Biochemist: The target is a YdhG-like domain-containing protein from Lactococcus: MTPEVFEYMVNQSPEVTARLKQIYETIYEVAPDVTERISYKMPCFYQDHHYLCGFAAYKKHIGFYPGGILGNGFDDAVMIAFGERLAPYKTSKGTIQFGHHQSFDIDLIRDIIKWRLTH

The starting nanobody is: QVQLQESGGGLVQAGGSLRLSCTTSGFTDSFYAMSWFRQAPGEEREFVGEIDSRGFMIRYADSVKGRFTISRDNAKNTFYLQMNSLKTEDTAVYYCARRKSRSGRRTDPELYDPWGQGTQVTVSS

Predicted complex (target, then binder):
Amino acid sequence: MTPEVFEYMVNQSPEVTARLKQIYETIYEVAPDVTERISYKMPCFYQDHHYLCGFAAYKKHIGFYPGGILGNGFDDAVMIAFGERLAPYKTSKGTIQFGHHQSFDIDLIRDIIKWRLTH
Amino acid sequence: QVQLQESGGGLVQAGGSLRLSCTTSGFTDSFYAMSWFRQAPGEEREFVGEIDSRGFMIRYADSVKGRFTISRDNAKNTFYLQMNSLKTEDTAVYYCARRKSRSGRRTDPELYDPWGQGTQVTVSS
Repeated sequence: MTPEVFEYMVNQSPEVTARLKQIYETIYEVAPDVTERISYKMPCFYQDHHYLCGFAAYKKHIGFYPGGILGNGFDDAVMIAFGERLAPYKTSKGTIQFGHHQSFDIDLIRDIIKWRLTH
Repeated sequence: QVQLQESGGGLVQAGGSLRLSCTTSGFTDSFYAMSWFRQAPGEEREFVGEIDSRGFMIRYADSVKGRFTISRDNAKNTFYLQMNSLKTEDTAVYYCARRKSRSGRRTDPELYDPWGQGTQVTVSS
């Protein structure tokens, strides 16, 4: 973990940090060769120099950014492919919102990352 | 010289508990994590878990999640593997190893230098 990503993650509440750790671990489980840095004031992860995903902590939710909006040709393909499983979550262009009091579906996040690596 | 020494292995009945120690010395450079591996006879070394250099990220193999806990005592230059609810499948030689970087796969032995000499854990039914 780079120093700047570490600083980002420790500056959250313990409950939020625990969820960010799950996302971080899942990214490296699925894509062990990614590189990480802070971009757009949040942790971002790159496979073969291409944006793969990112996450951010907000006051009432965690935002997961499964790609695209950052100029790499992201469209709503992820939202279409996973639409039924995304129904419990608020979504906007390029982000999936996990409220701090909602159940946290880490398996959905894993499957989205896997899908992004093949599509 | 970086040196690692495991201790605390032995014979234990299934459902029992055991705590392994890894004492570290000579750490003068940065590293990514300290990791536990195990090897049953005729098998490849299997990742058990790791704790990063800050004690912030702790990761476990799925086969040991909820049963094993990794911790660190910086004052003693020691890190621990607490093994609870032991099963016969946990029988192996347990190794500690230093991971110097995040790059590559956890199973790549080139990521780890040095290795401890190992300590035997035997779980009887």

Structural biologist: Every structure and binding outcome here comes from prediction, not measurement.

Biochemist: Numbering each chain sequentially, is methionine 57 to isoleucine, in CDR2, likely to make the binder stickier?

Structural biologist: No, likely far less sticky. Met57 rests against the target's Met1, Lys21 and Tyr24, whereas the mutant cannot be placed reliably. A branched side chain may fit poorly where flexible methionine lies.

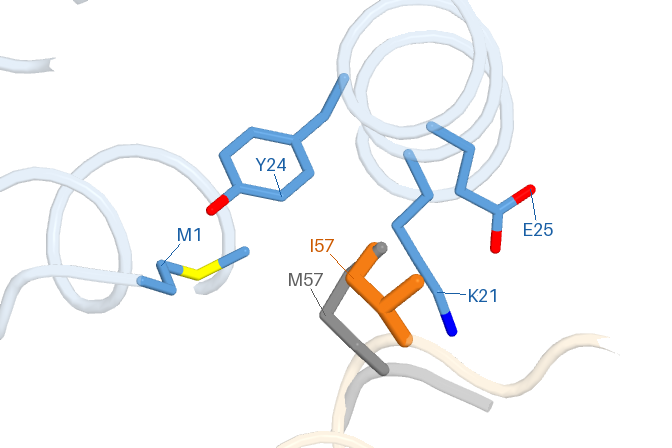
Methionine 57 to isoleucine, with the old side chain gray, the new orange, and target Met1, Lys21, Tyr24 and Glu25 blue. Only one of the repeated predictions is pictured each time, with dashes for its possible hydrogen bonds; only those that persist from model to model count as bonds in the text.

Biochemist: Is phenylalanine 56 to serine, next door, expected to weaken binding?

Structural biologist: Yes, far weaker binding is predicted. Phe56 contacts target Met1, Phe6, Met9, Val10, Thr17 and Lys21, with a backbone hydrogen bond to Lys21. Serine yields no dependable pose, probably because it cannot fill this largely hydrophobic patch.

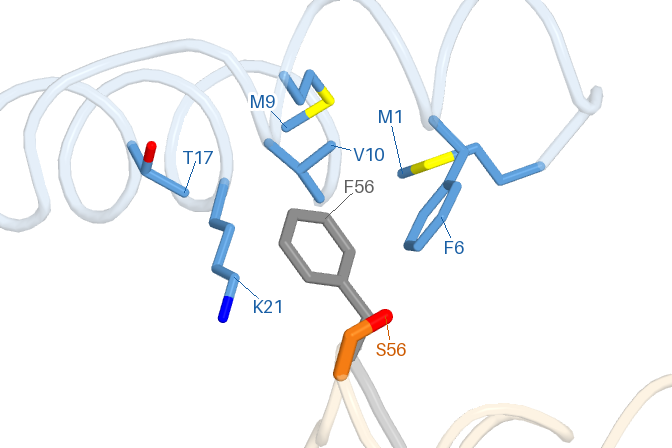
Phenylalanine 56 to serine, overlaid on the parent pose near target Phe6, Met9 and Val10.

Biochemist: In what direction would phenylalanine 56 to glutamate, with arginine 59 to tyrosine, move binding?

Structural biologist: Sharply downward, by prediction, leaving the pose uncertain. Glutamate brings charge to the greasy patch, while tyrosine cannot keep Arg59's salt bridge from CDR2 to target Glu25. Either could hurt.

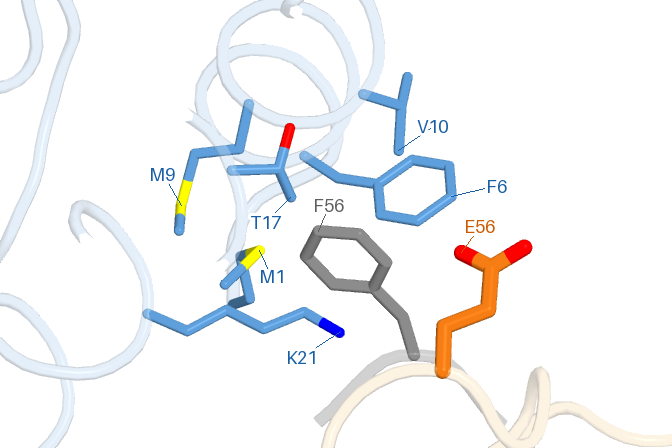
Phenylalanine 56 to glutamate, overlaid on the parent pose near target Phe6, Met9 and Lys21.

Biochemist: Is phenylalanine 56 to arginine, with glycine 104 to asparagine in CDR3, likely to be stickier?

Structural biologist: No, likely much less sticky, with no trustworthy placement. Gly104 only grazes target Pro32 and Asp33. Losing the Phe56 ring again could suffice, though the substitutions aren't separated.

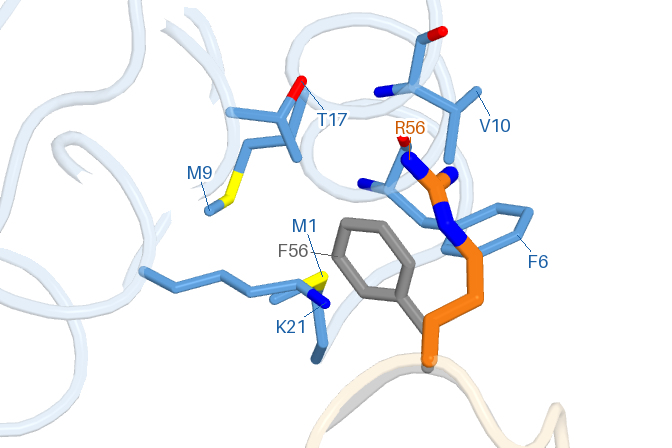
Phenylalanine 56 to arginine, overlaid on the parent pose near target Phe6, Val10 and Lys21.

Biochemist: Is tyrosine 32 to alanine in CDR1, with arginine 102 to proline in CDR3, expected to weaken binding?

Structural biologist: No, comparable binding is predicted, so the parent sequence stays. Tyr32's faint contact with target Met1 disappears. The pose shifts, and Pro102 brushes target Met1 and Thr2, whereas Arg102 leaned on Tyr28. Neither original side chain seems essential.

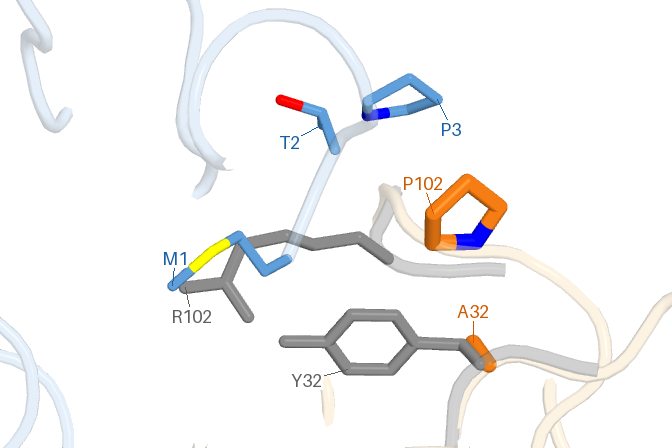
Tyrosine 32 to alanine and arginine 102 to proline near target Met1, Thr2 and Pro3, with the parent overlaid on the new pose.

Biochemist: Which way would methionine 57 to leucine move binding?

Structural biologist: Downward in the prediction, though less than isoleucine. No reliable pose replaces methionine's packing against target Met1, Lys21 and Tyr24. Both replacements are hydrophobic but branched, suggesting that shape matters here.

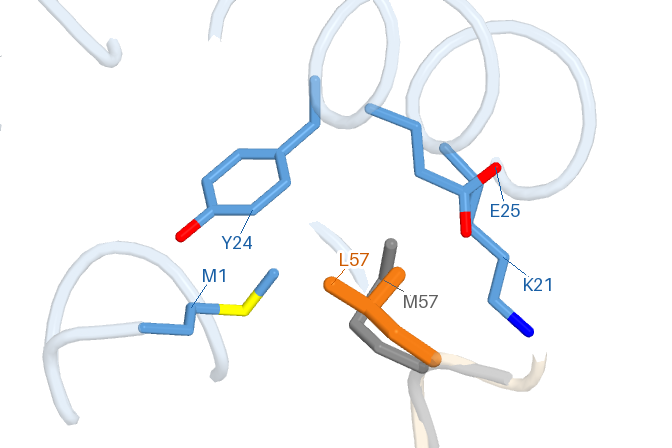
Methionine 57 to leucine beside target Met1, Lys21 and Tyr24.

Biochemist: Is glycine 104 to leucine likely to make the binder stickier?

Structural biologist: No, likely far less sticky, and its placement is unresolved. Glycine's light touch on target Pro32 and Asp33 doesn't explain that. Perhaps the loop needs its smallness or backbone freedom.

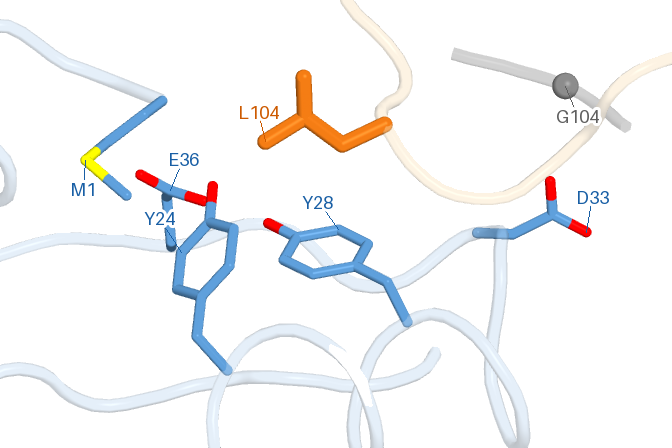
Glycine 104 to leucine, overlaid on the parent pose near target Tyr28, Asp33 and Glu36.

Biochemist: Would the arginine 54 to tyrosine mutant, in CDR2, be expected to bind less well?

Structural biologist: No, far better binding is predicted, and this becomes the parent sequence. Arg54 packs against target Phe6 alone. Tyrosine keeps that contact, adds packing against target Met1 and hydrogen-bonds to its backbone. An aromatic ring with a hydroxyl plausibly suits nonpolar side chains beside an accessible backbone.

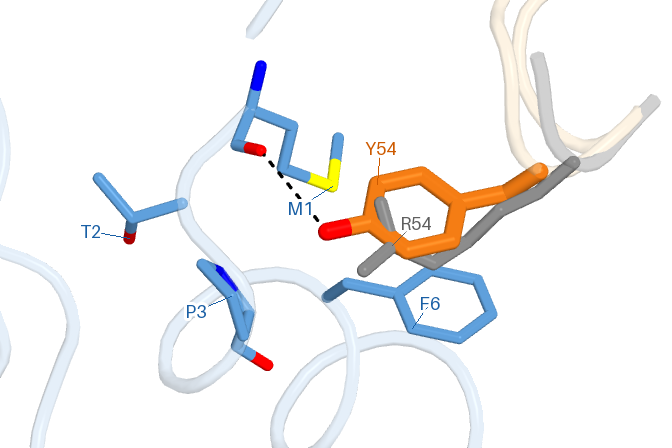
Arginine 54 to tyrosine beside target Met1 and Phe6.

Biochemist: Which way would arginine 105 to tryptophan and arginine 106 to glycine, both in CDR3, move binding?

Structural biologist: Downward, as modelled. Arg105 touched target Pro32 and hydrogen-bonded to the Glu29 backbone; in a shifted pose, tryptophan lies against target Glu25 and Tyr28. Arg106's salt bridge to target Glu25 and Arg102's contact with Tyr28 vanish, perhaps outweighing the new packing.

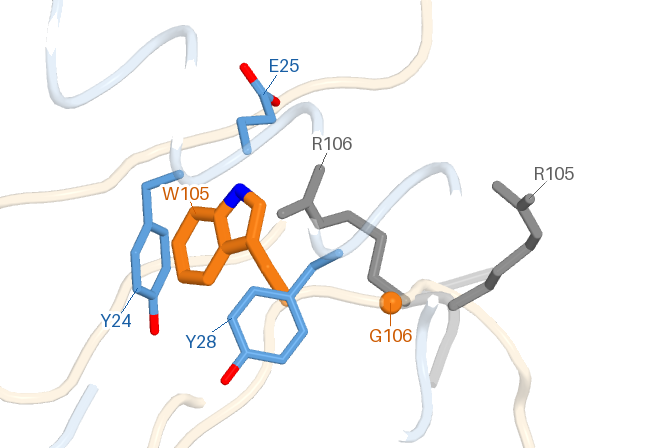
Arginine 105 to tryptophan and arginine 106 to glycine near target Glu25 and Tyr28, with the parent overlaid on the new pose.

Biochemist: Is arginine 105 to tryptophan, with alanine 33 to proline in CDR1, likely to be stickier?

Structural biologist: Yes, likely stickier, and both carry forward. The pose shifts, spreading Trp105's broad ring across target Glu25, Tyr28, Glu29 and Pro32. Arg102 leaves target Tyr28 for Pro3 and a backbone-to-backbone hydrogen bond with Met1, which binder Ser103 also touches. This apparently outweighs losing the salt bridges from Arg59 and Arg106 to target Glu25. Position 33 makes no steady contact either way, so any contribution is probably indirect.

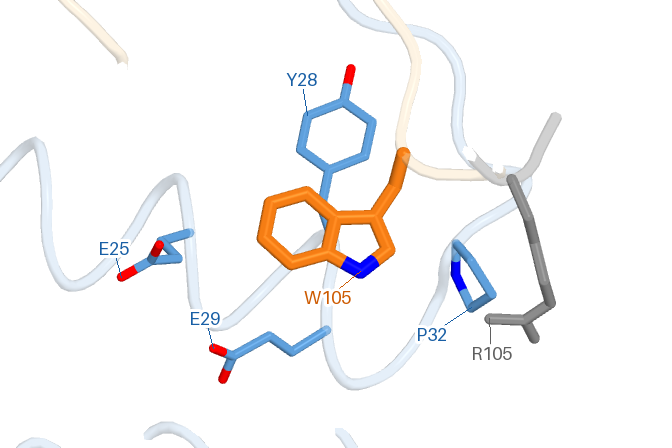
Arginine 105 to tryptophan near target Glu25, Tyr28, Glu29 and Pro32, with the parent overlaid on the new pose.

Biochemist: Is tyrosine 54 to aspartate, with arginine 102 to glutamine, expected to weaken binding?

Structural biologist: No, similar binding is predicted, and neither is kept. Gln102 preserves arginine's backbone bond and packing. Asp54 lets go of target Met1 and Phe6, but binder Phe31 gains target Pro3 and Phe6, and binder Asp52 bonds to the Met1 backbone, possibly compensating.

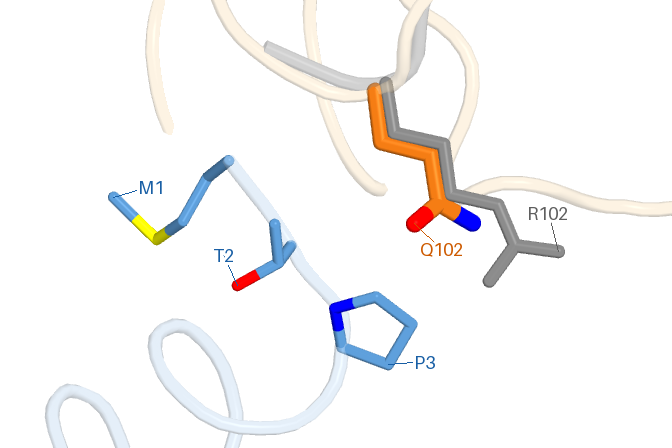
Arginine 102 to glutamine beside target Met1, Thr2 and Pro3.

Biochemist: In what direction, if any, would proline 109 to valine in CDR3 move binding?

Structural biologist: Predicted binding stays put, as does the parent sequence. Neither residue steadily contacts the target, and Arg106's lost packing against target Asp33 seems to cost little.

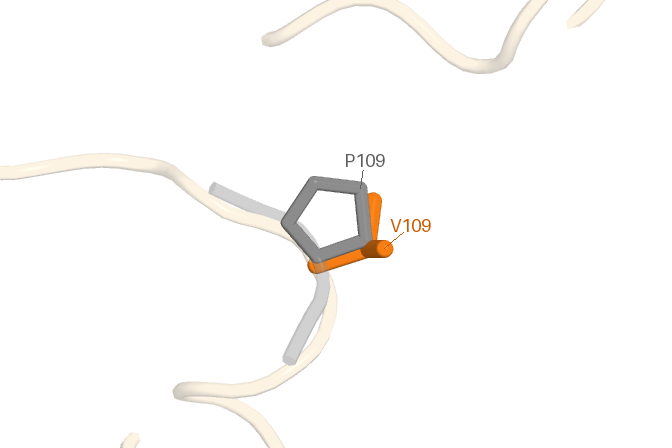
Proline 109 to valine, with no target residue close enough to draw.

Biochemist: Is arginine 102 to tyrosine, with glycine 104 to serine, likely to be stickier?

Structural biologist: No, likely less sticky. Tyr102 keeps the backbone bond to target Met1, Ser104 bonds to target Asp33, and Trp105 gains contacts, but Ser103 loses target Met1 and Glu36. The contacts don't settle it, though replacing glycine may again strain the loop.

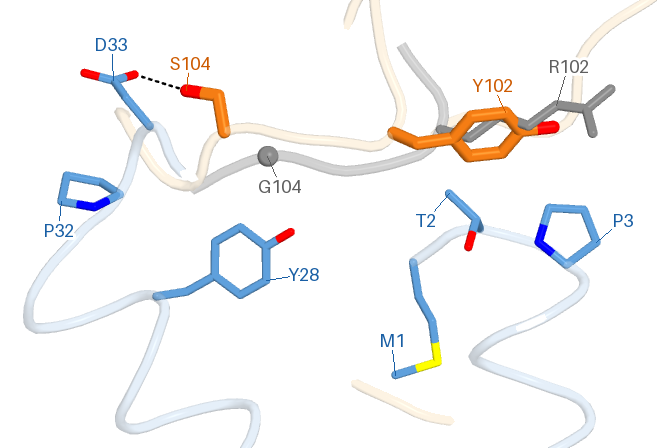
Arginine 102 to tyrosine and glycine 104 to serine near target Met1, Tyr28 and Asp33.

Biochemist: Would tyrosine 54 to glutamate, with serine 103 to phenylalanine in CDR3, be expected to weaken binding?

Structural biologist: Yes, much weaker binding is predicted, without a credible pose. Tyr54 covered target Met1 and Phe6, and Ser103 met target Met1 and Glu36. Since an earlier mutant tolerated aspartate at 54, crowding at 103 is plausible but unproven.

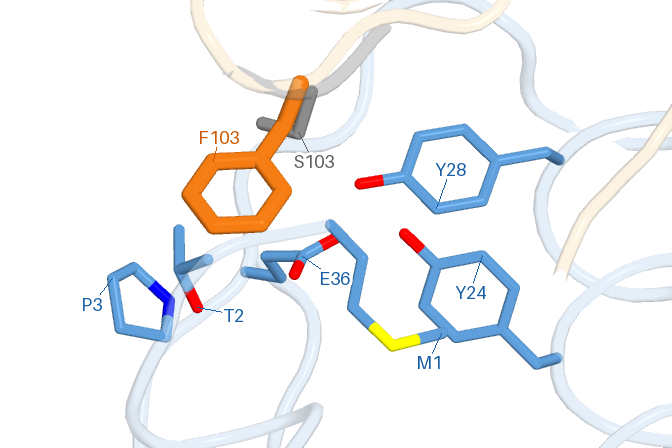
Serine 103 to phenylalanine, overlaid on the parent pose near target Met1, Tyr28 and Glu36.

Biochemist: Which way, if any, would tyrosine 54 to serine with arginine 106 to asparagine move binding?

Structural biologist: Neither way, by prediction, so the parent sequence stands. Ser54 retains only target Phe6. Asn106 trades a salt bridge with target Asp33 for a hydrogen bond, and both it and Trp105 gain backbone bonds to target Pro32, perhaps balancing the losses.

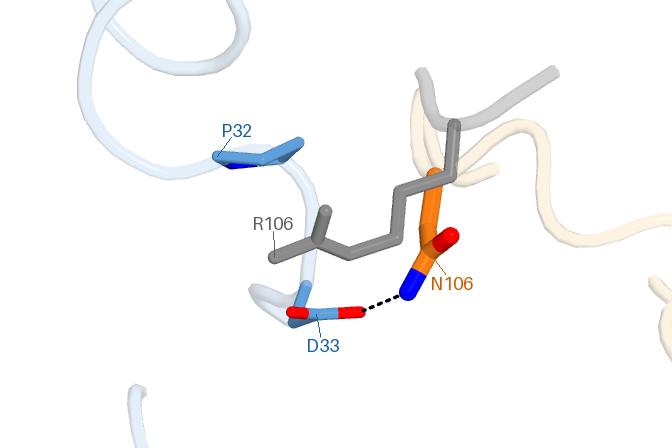
Arginine 106 to asparagine beside target Pro32 and Asp33.

Biochemist: Is tryptophan 105 to arginine, with arginine 106 to glycine, likely to be stickier?

Structural biologist: No, likely far less sticky. Arg105 reaches the same target residues as tryptophan, even forming a salt bridge with Glu25. However, Gly106 forfeits the bridge to target Asp33, while Arg102 and Ser103 lose target Pro3 and Met1, respectively. Charge pairing may be a poor substitute for the broad ring.

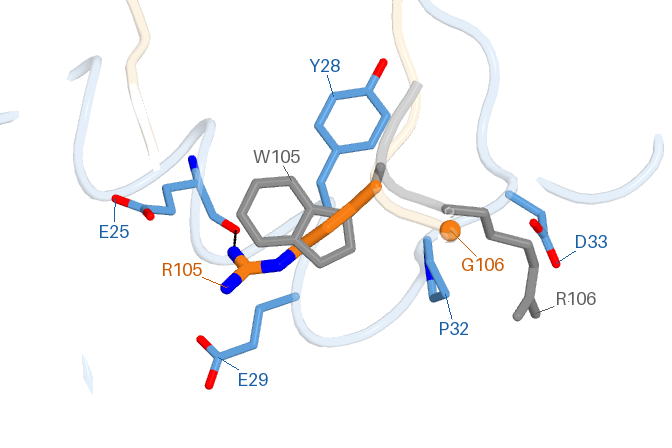
Tryptophan 105 to arginine and arginine 106 to glycine near target Glu25, Tyr28 and Asp33.

Biochemist: Is methionine 34 to isoleucine in CDR1, with arginine 106 to glycine, expected to weaken binding?

Structural biologist: No, better binding is predicted, and both join the parent sequence. Neither residue at 34 steadily contacts the target. Gly106 gives up the salt bridge and merely skims target Pro32 and Asp33, while Trp105 gains a backbone bond to Pro32. Glycine may let the loop settle, or isoleucine may act internally. The losses at 102 and 103 recur, which points to tryptophan's removal as the previous mutant's problem.

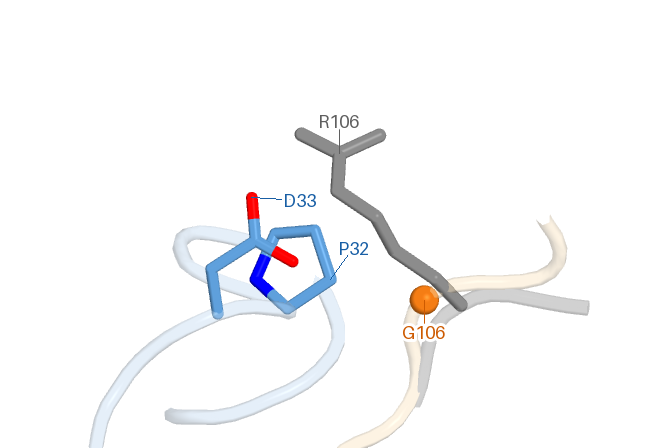
Arginine 106 to glycine beside target Pro32 and Asp33.

Biochemist: Which way would tyrosine 54 to isoleucine with serine 103 to tyrosine move binding?

Structural biologist: Steeply downward, as modelled. Ile54 keeps target Phe6 but loses the packing and hydrogen bond with Met1. Tyr103 adds target Thr2 and Thr35 to serine's Glu36 contact, yet its bulk may be unwelcome. Either substitution could be responsible.

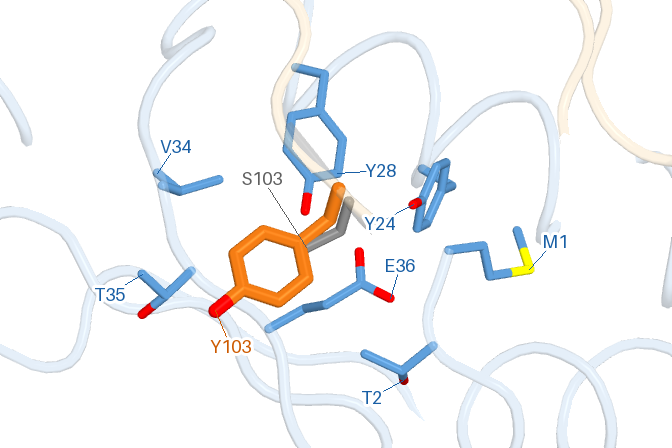
Serine 103 to tyrosine near target Thr2, Thr35 and Glu36.

Biochemist: Which design comes out best?

Structural biologist: The one carrying Pro33, Ile34, Tyr54, Trp105 and Gly106, with a confidently modelled interface and far better predicted binding than the start: QVQLQESGGGLVQAGGSLRLSCTTSGFTDSFYPISWFRQAPGEEREFVGEIDSYGFMIRYADSVKGRFTISRDNAKNTFYLQMNSLKTEDTAVYYCARRKSRSGWGTDPELYDPWGQGTQVTVSS

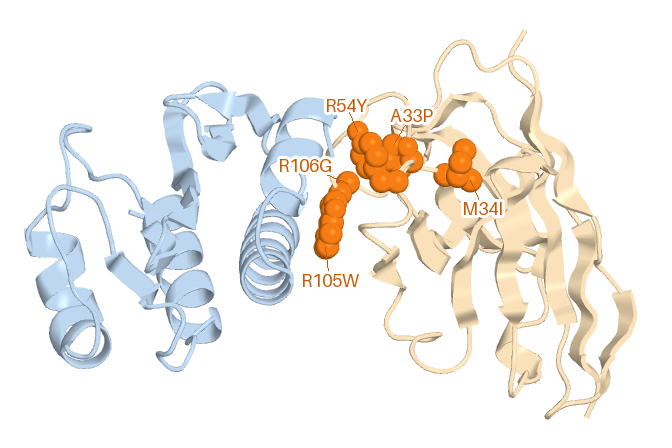
The final complex, with the target pale blue, the binder pale orange and side chains that differ from the start as orange spheres.

Biochemist: What does this target want from a binder?

Structural biologist: In CDR2, the predictions favor aromatic Phe56 in the patch around target Phe6, Met9 and Val10, and unbranched Met57 against target Met1, Lys21 and Tyr24. Tyrosine beats arginine at 54, although aspartate and serine are tolerated in some combinations.

In CDR3, they favor Trp105 across target Glu25, Tyr28, Glu29 and Pro32, plus backbone hydrogen bonds from 102 to target Met1 and from 105 to target Pro32. The salt bridges appear dispensable in that arrangement. They argue against polar or charged residues at 56, branching at 57, replacing Gly104 and, less certainly, large rings at 103.